User: The target is a HIT domain-containing protein from Pseudomonadota.

Target sequence: MNGFVLDPRLENDSTSIMVTGLCDLRLSRDARWPWLILVPRRAGITEIFELTPLDQVLLAFETELTATALNQITGAAKINIGALGNIVRQLHVHVIARFEGDANWPGPVWGFGRAEPYEDAKRDEFIAKLREALSS

Starting nanobody, with each chain numbered sequentially: QVQLVESGGGMVQPGGSLRLSCAASGFTFSKALMSWVRRAPGKGPEWVSTISQNGNSINYADSVKGRFTISRDNAKNTLYLQMNSLKPEDTALYYCAAFMFTLPDPHWGQGTQVTVSS

The predicted pose of the binder on its target:
Amino acid sequence: MNGFVLDPRLENDSTSIMVTGLCDLRLSRDARWPWLILVPRRAGITEIFELTPLDQVLLAFETELTATALNQITGAAKINIGALGNIVRQLHVHVIARFEGDANWPGPVWGFGRAEPYEDAKRDEFIAKLREALSS
Amino acid sequence: QVQLVESGGGMVQPGGSLRLSCAASGFTFSKALMSWVRRAPGKGPEWVSTISQNGNSINYADSVKGRFTISRDNAKNTLYLQMNSLKPEDTALYYCAAFMFTLPDPHWGQGTQVTVSS
Repeated sequence: MNGFVLDPRLENDSTSIMVTGLCDLRLSRDARWPWLILVPRRAGITEIFELTPLDQVLLAFETELTATALNQITGAAKINIGALGNIVRQLHVHVIARFEGDANWPGPVWGFGRAEPYEDAKRDEFIAKLREALSS
Repeated sequence: QVQLVESGGGMVQPGGSLRLSCAASGFTFSKALMSWVRRAPGKGPEWVSTISQNGNSINYADSVKGRFTISRDNAKNTLYLQMNSLKPEDTALYYCAAFMFTLPDPHWGQGTQVTVSS
């Protein structure tokens, strides 16, 4: 929190859903998959092992709750979870709802095709559903 | 108003046991991830243990594994820490902490003192 600044590429590529106990929780602008991003609000952190032991537990806690809510809202066939930081080095965790026959199934979302934007109303509606589920 | 009130601290000889309690009110206890954190004289906070909302996931700091047991009773809104085989190094002010997904700041108790000395 002290000195935390969201990486501009994460800001450009996502929309804020809410601030959680540990994270800035965001929705990817790529509408091809329901794709959430957790960014721990700790300055200078690039790797999970740089977090304090308590923050590592909190990240796991928030990842589980985020994945559960996403699964309940979307009815996903699978949830994919990963942290890839080769380009954006700031620690961030992806939580992605996957469906059989979705784009690039059964391959990962990273590096596939071109992002397709949300319609504003649909994005806002999805964010509202997520906020409600995560607040209950 | 959120309150976390720790109790059960005291003085004990090395090798002894104590059981700490943390009584919670003013929030939905069953939705909180609960932790014990301790602060030894002249030192910063040290995480001790965490327990998930339903008790299915439990983690301990290496320094207390095998000696301390965290538990919770959601019907009584109470968090517990059973401390066995106590060492002088366990001497600290022990705090109860509650972490909620929707709250940016955790809730903290006032702490209960544990002193291990002969």

Model: All structures and binding effects here are computed predictions, not experimental measurements.

User: Is the nanobody with P104->D a better binder than the starting baseline?

Model: No, it is predicted to be a poorer binder. In CDR3, proline only grazes target M1, T20, G21 and R41, and aspartate is similarly peripheral, near V19, T20, G21 and R41. These faint contacts don't explain the loss.

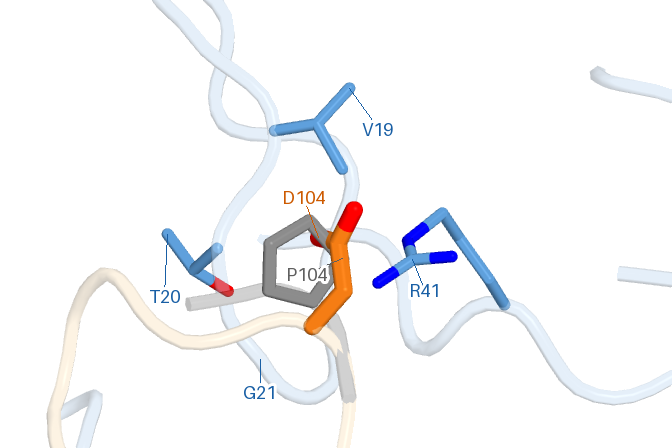
P104->D beside target V19, T20, G21 and R41, with the old side chain gray, the new one orange and target residues blue. Here and below, any dashes link polar atoms that lie close in one sampled model; the text follows the consensus of the predictions, so the two can differ.

User: Does the N59->W variant bind less or more avidly than the baseline?

Model: About equally avidly, by prediction, so the baseline stays. Both side chains rest against target V57 from CDR2, and the large ring finds no additional partner.

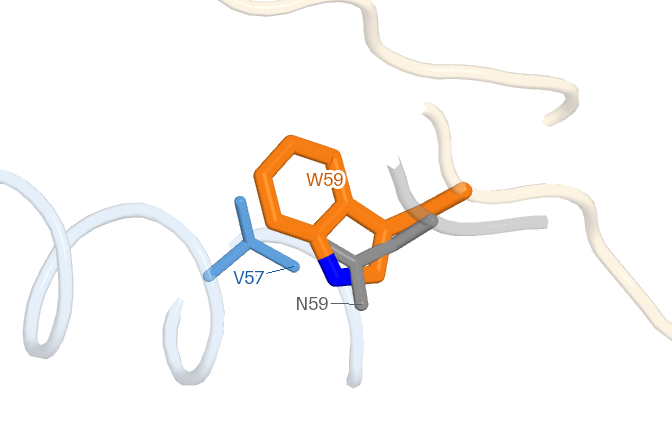
N59->W beside target V57.

User: Is K31->Y/F101->D/P104->T favourable for binding?

Model: No, it is predicted to be strongly unfavourable. In the baseline, binder K31 hydrogen-bonds to the backbone of target S136, while binder F101 nestles among target M18, T20, E62, L65 and L134 and forms a backbone-to-backbone hydrogen bond with G21. The variant cannot be placed reliably. Aspartate plausibly suits that largely hydrophobic patch poorly, especially beside acidic E62, but no mutation is isolated.

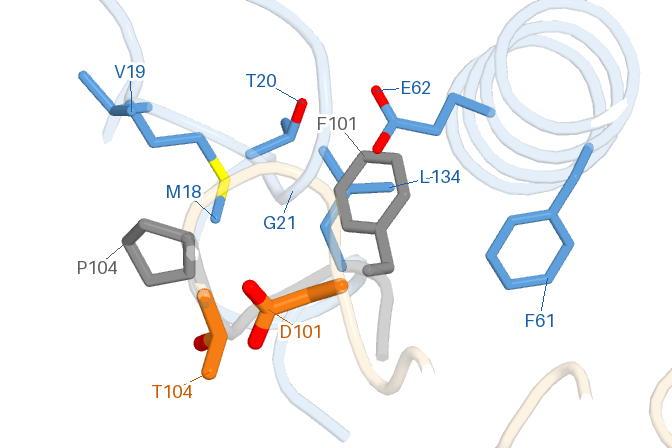
F101->D/P104->T laid onto the baseline pose, with target M18, V19, T20, G21, F61, E62 and L134.

User: What happens to binding with L33->F/Q53->R/S57->T?

Model: It is predicted to go up, making this the new baseline. In CDR1, L33 meets only target F61, whereas F33 spans L58, F61 and L65. In CDR2, position 53 shifts from target F61 to L65, and binder T50, S52 and T57 gain contact with F61. Binder K31 loses its bond to target S136. Fuller coverage of the hydrophobic helix probably helps, though the credit belongs to the group.

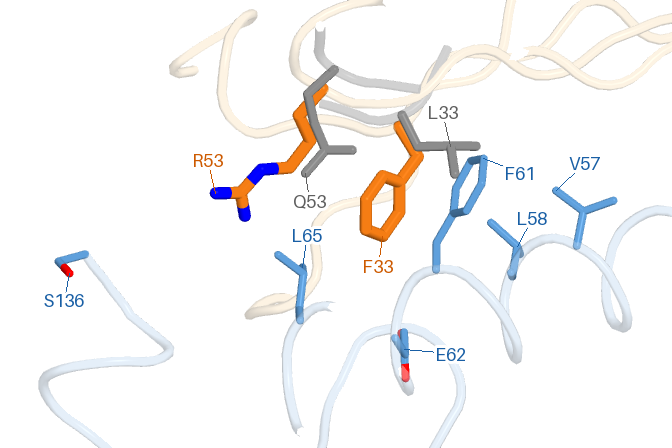
L33->F/Q53->R with target V57, L58, F61, E62, L65 and S136.

User: Does S35->R make a better binder than this new baseline?

Model: No, a far poorer one is predicted. Serine in CDR1 just brushes target L54, and with arginine no dependable binding arrangement emerges. There may be too little room for a long, charged side chain.

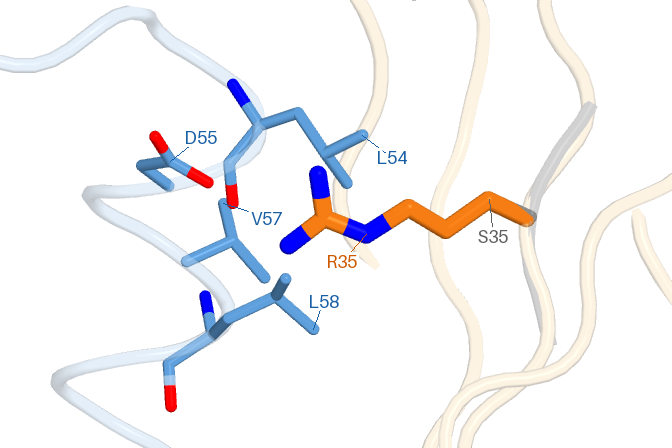
S35->R laid onto the baseline pose, with target L54, D55, V57 and L58.

User: Does the K31->S variant bind less or more avidly?

Model: Less avidly, the predictions say. In this baseline, CDR1's K31 hydrogen-bonds to the backbone of target S135 and leans on S136. Serine keeps no lasting contact, probably because it is too short to reach the target's C-terminus.

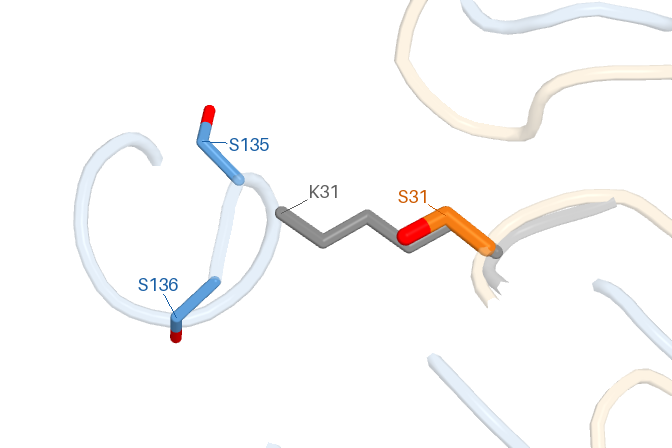
K31->S with target S135 and S136.

User: Is N59->W/T102->M/L103->H a favourable change?

Model: It is predicted to be neutral and is not carried forward. Binder W59 adds target A60 and F61 to the existing V57 contact. In CDR3, methionine meets target M18 and S135 as threonine does, and histidine, like leucine, only skims T20 and G21. The added contacts bring no net gain, though opposing effects could cancel.

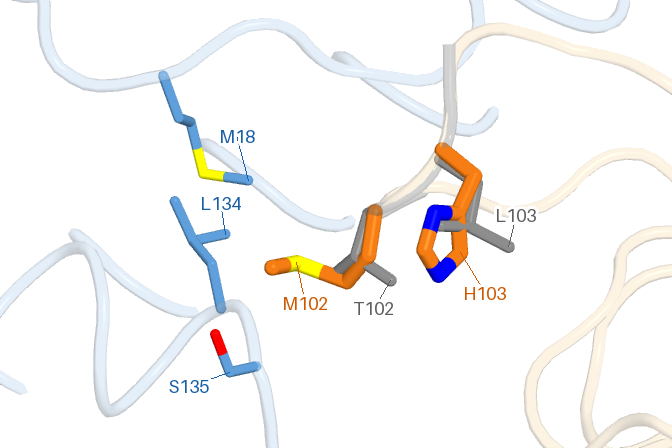
T102->M/L103->H with target M18, L134 and S135.

User: What happens to binding in the R53->W variant?

Model: It is expected to drop sharply. Tryptophan retains arginine's contact with target L65, but binder F33 loses target L58. The bulky ring may disturb the neighbouring fit against the helix.

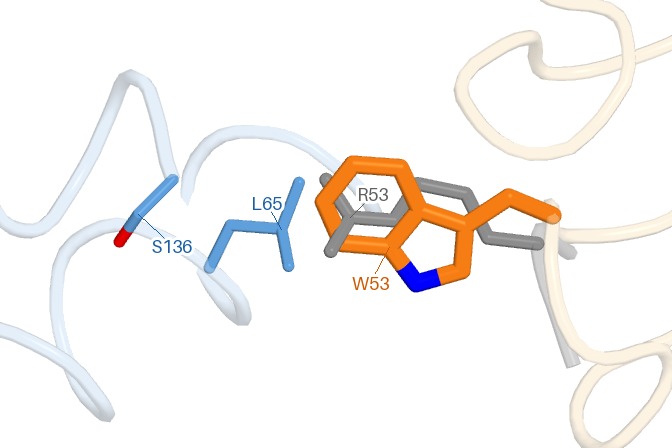
R53->W with target L65 and S136.

User: Is the F101->L version a better binder?

Model: No, it is predicted to be far poorer. Leucine keeps the backbone hydrogen bond with target G21 and still meets T20, E62, L65 and L134, but misses M18. Binder F33 also loses target L58. Hydrophobicity alone seems insufficient: the site apparently needs the reach and flat shape of phenylalanine.

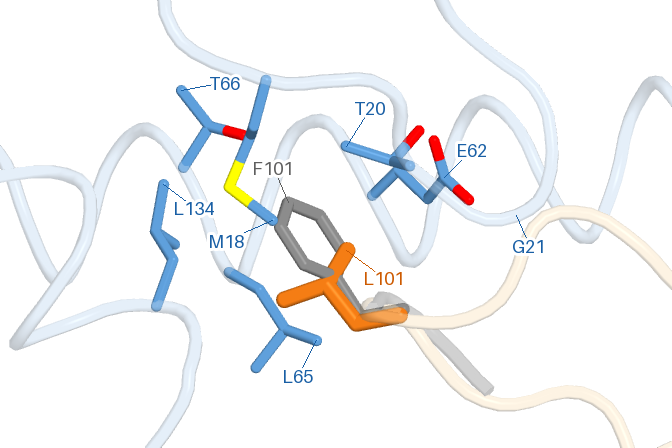
F101->L with target M18, T20, G21, E62, L65, T66 and L134.

User: Does I58->K/P104->T bind less or more avidly than the baseline?

Model: More avidly, as modelled, so both mutations join the baseline. Neither isoleucine nor lysine at CDR2 position 58 holds a target contact. Position 104 trades proline's backbone hydrogen bond to target R41, present in the preceding baseline, for threonine's packing against V19. That may help, but an indirect contribution from binder K58 cannot be excluded.

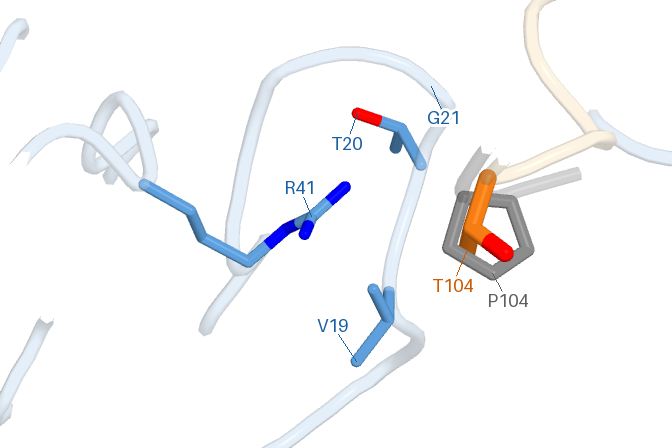
P104->T with target V19, T20, G21 and R41.

User: Is F33->M favourable for binding?

Model: No, it is computed to be unfavourable. Methionine keeps target L58 and F61 but exchanges L65 for V57. Binder S52 and T57 lose target F61, and binder W47 loses V57. Binder R53 gains target F61 and a salt bridge with E64, and binder K31 bonds to the S136 backbone, yet these don't compensate. The aromatic ring seems to support the surrounding packing better than a flexible chain.

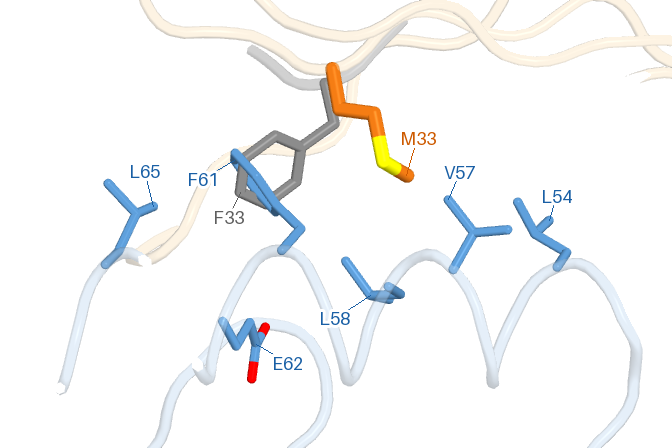
F33->M with target L54, V57, L58, F61, E62 and L65.

User: What does R53->I do to binding?

Model: Predicted binding goes down. Isoleucine still touches target L65, and binder K31 gains a hydrogen bond to the backbone of target S136, so the contacts don't account for the decline.

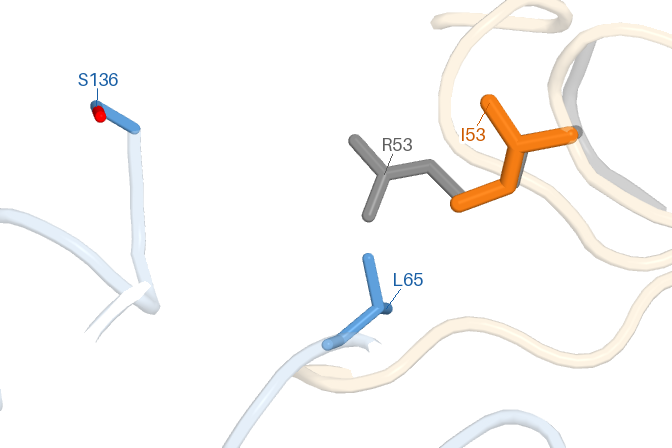
R53->I with target L65 and S136.

User: Is the L103->E version a better binder than the baseline?

Model: Yes, it is predicted to be better and becomes the baseline. Leucine lies at the fringe of target G21, and glutamate only brushes T20 and G21, leaving the gain unexplained by contacts. A charged side chain may suit this probably solvent-facing CDR3 position.

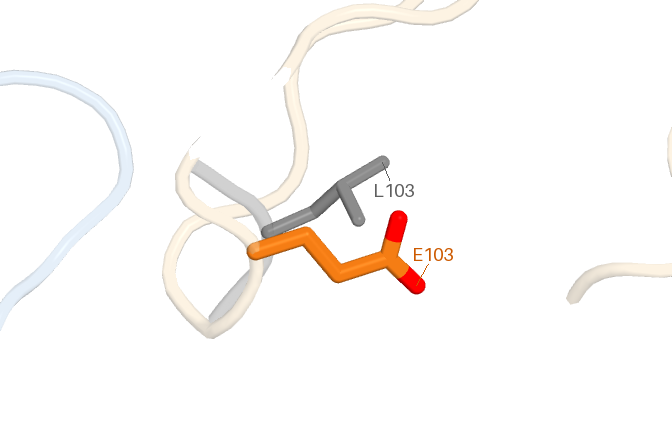
L103->E, with no target residue close enough to be drawn.

User: Does the S35->P variant bind less or more avidly?

Model: Far less avidly, by prediction. Proline presses on target L54, which serine merely grazes. However, binder F33 exchanges target L65 for V57, and binder S52 and T57 lose F61, while binder R53 gains F61 and a salt bridge with E64. This resembles the F33->M rearrangement. Proline's rigid backbone may distort the strand supporting binder F33.

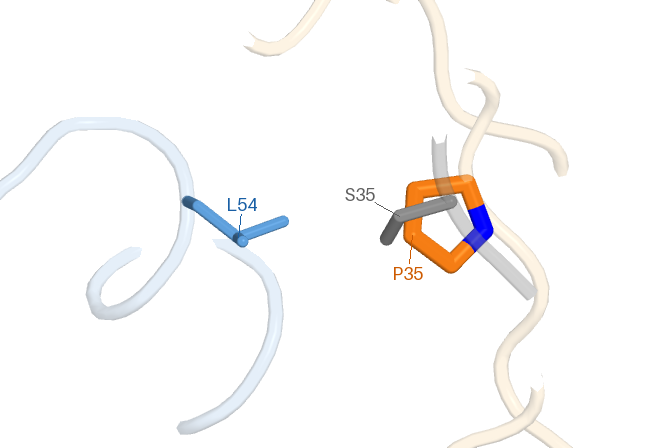
S35->P beside target L54.

User: Is K31->N/N59->I/T102->M a favourable change?

Model: No, it is predicted to be very unfavourable. Asparagine loses lysine's hydrogen bond to the backbone of target S136 and scarcely reaches that residue. Binder I59 adds target F61 alongside V57, and binder M102 adds M18 alongside S135. Blaming the lost bond would fit the K31->S result, but these mutations are not separated.

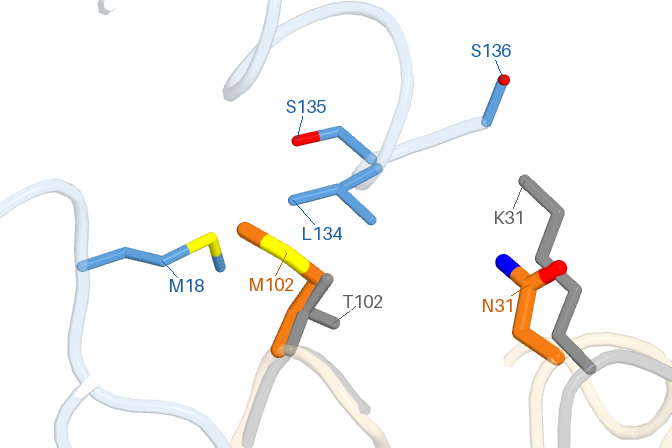
K31->N/T102->M with target M18, L134, S135 and S136.

User: Which design is best overall?

Model: The one carrying L33->F/Q53->R/S57->T/I58->K/L103->E/P104->T. It is predicted to bind far better than the start, with a confidently modelled interface.

Final sequence: QVQLVESGGGMVQPGGSLRLSCAASGFTFSKAFMSWVRRAPGKGPEWVSTISRNGNTKNYADSVKGRFTISRDNAKNTLYLQMNSLKPEDTALYYCAAFMFTETDPHWGQGTQVTVSS

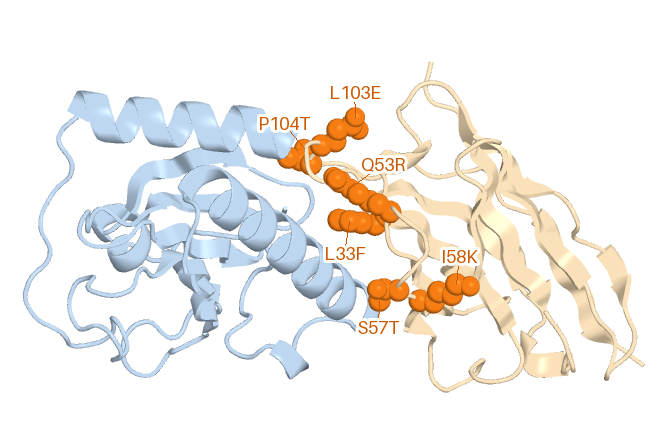
The whole final complex, with the target pale blue, the binder pale orange and side chains that differ from the start as orange spheres.

User: What does this target want from a binder?

Model: The predictions favour aromatic coverage of its hydrophobic helix. Binder F33 spans target L58, F61 and L65, while binder F101 bridges that helix to M18, T20 and L134 and bonds through its backbone to G21. Phenylalanine outperforms the alternatives tried at both positions. Binder W47 and F99, never varied, cover the region around target L54, and small binder residues T50, S52 and T57 gather around F61.

At the binder's rim, the predictions favour a long lysine at 31 reaching the target's C-terminal backbone, arginine at 53 over tryptophan or isoleucine, glutamate at 103, and K58 together with T104. They argue against arginine or proline in place of the small serine at 35, a shorter side chain at 31, and aspartate at 104. Extra hydrophobic bulk at 59 and 102 shows no predicted benefit in the variants tried.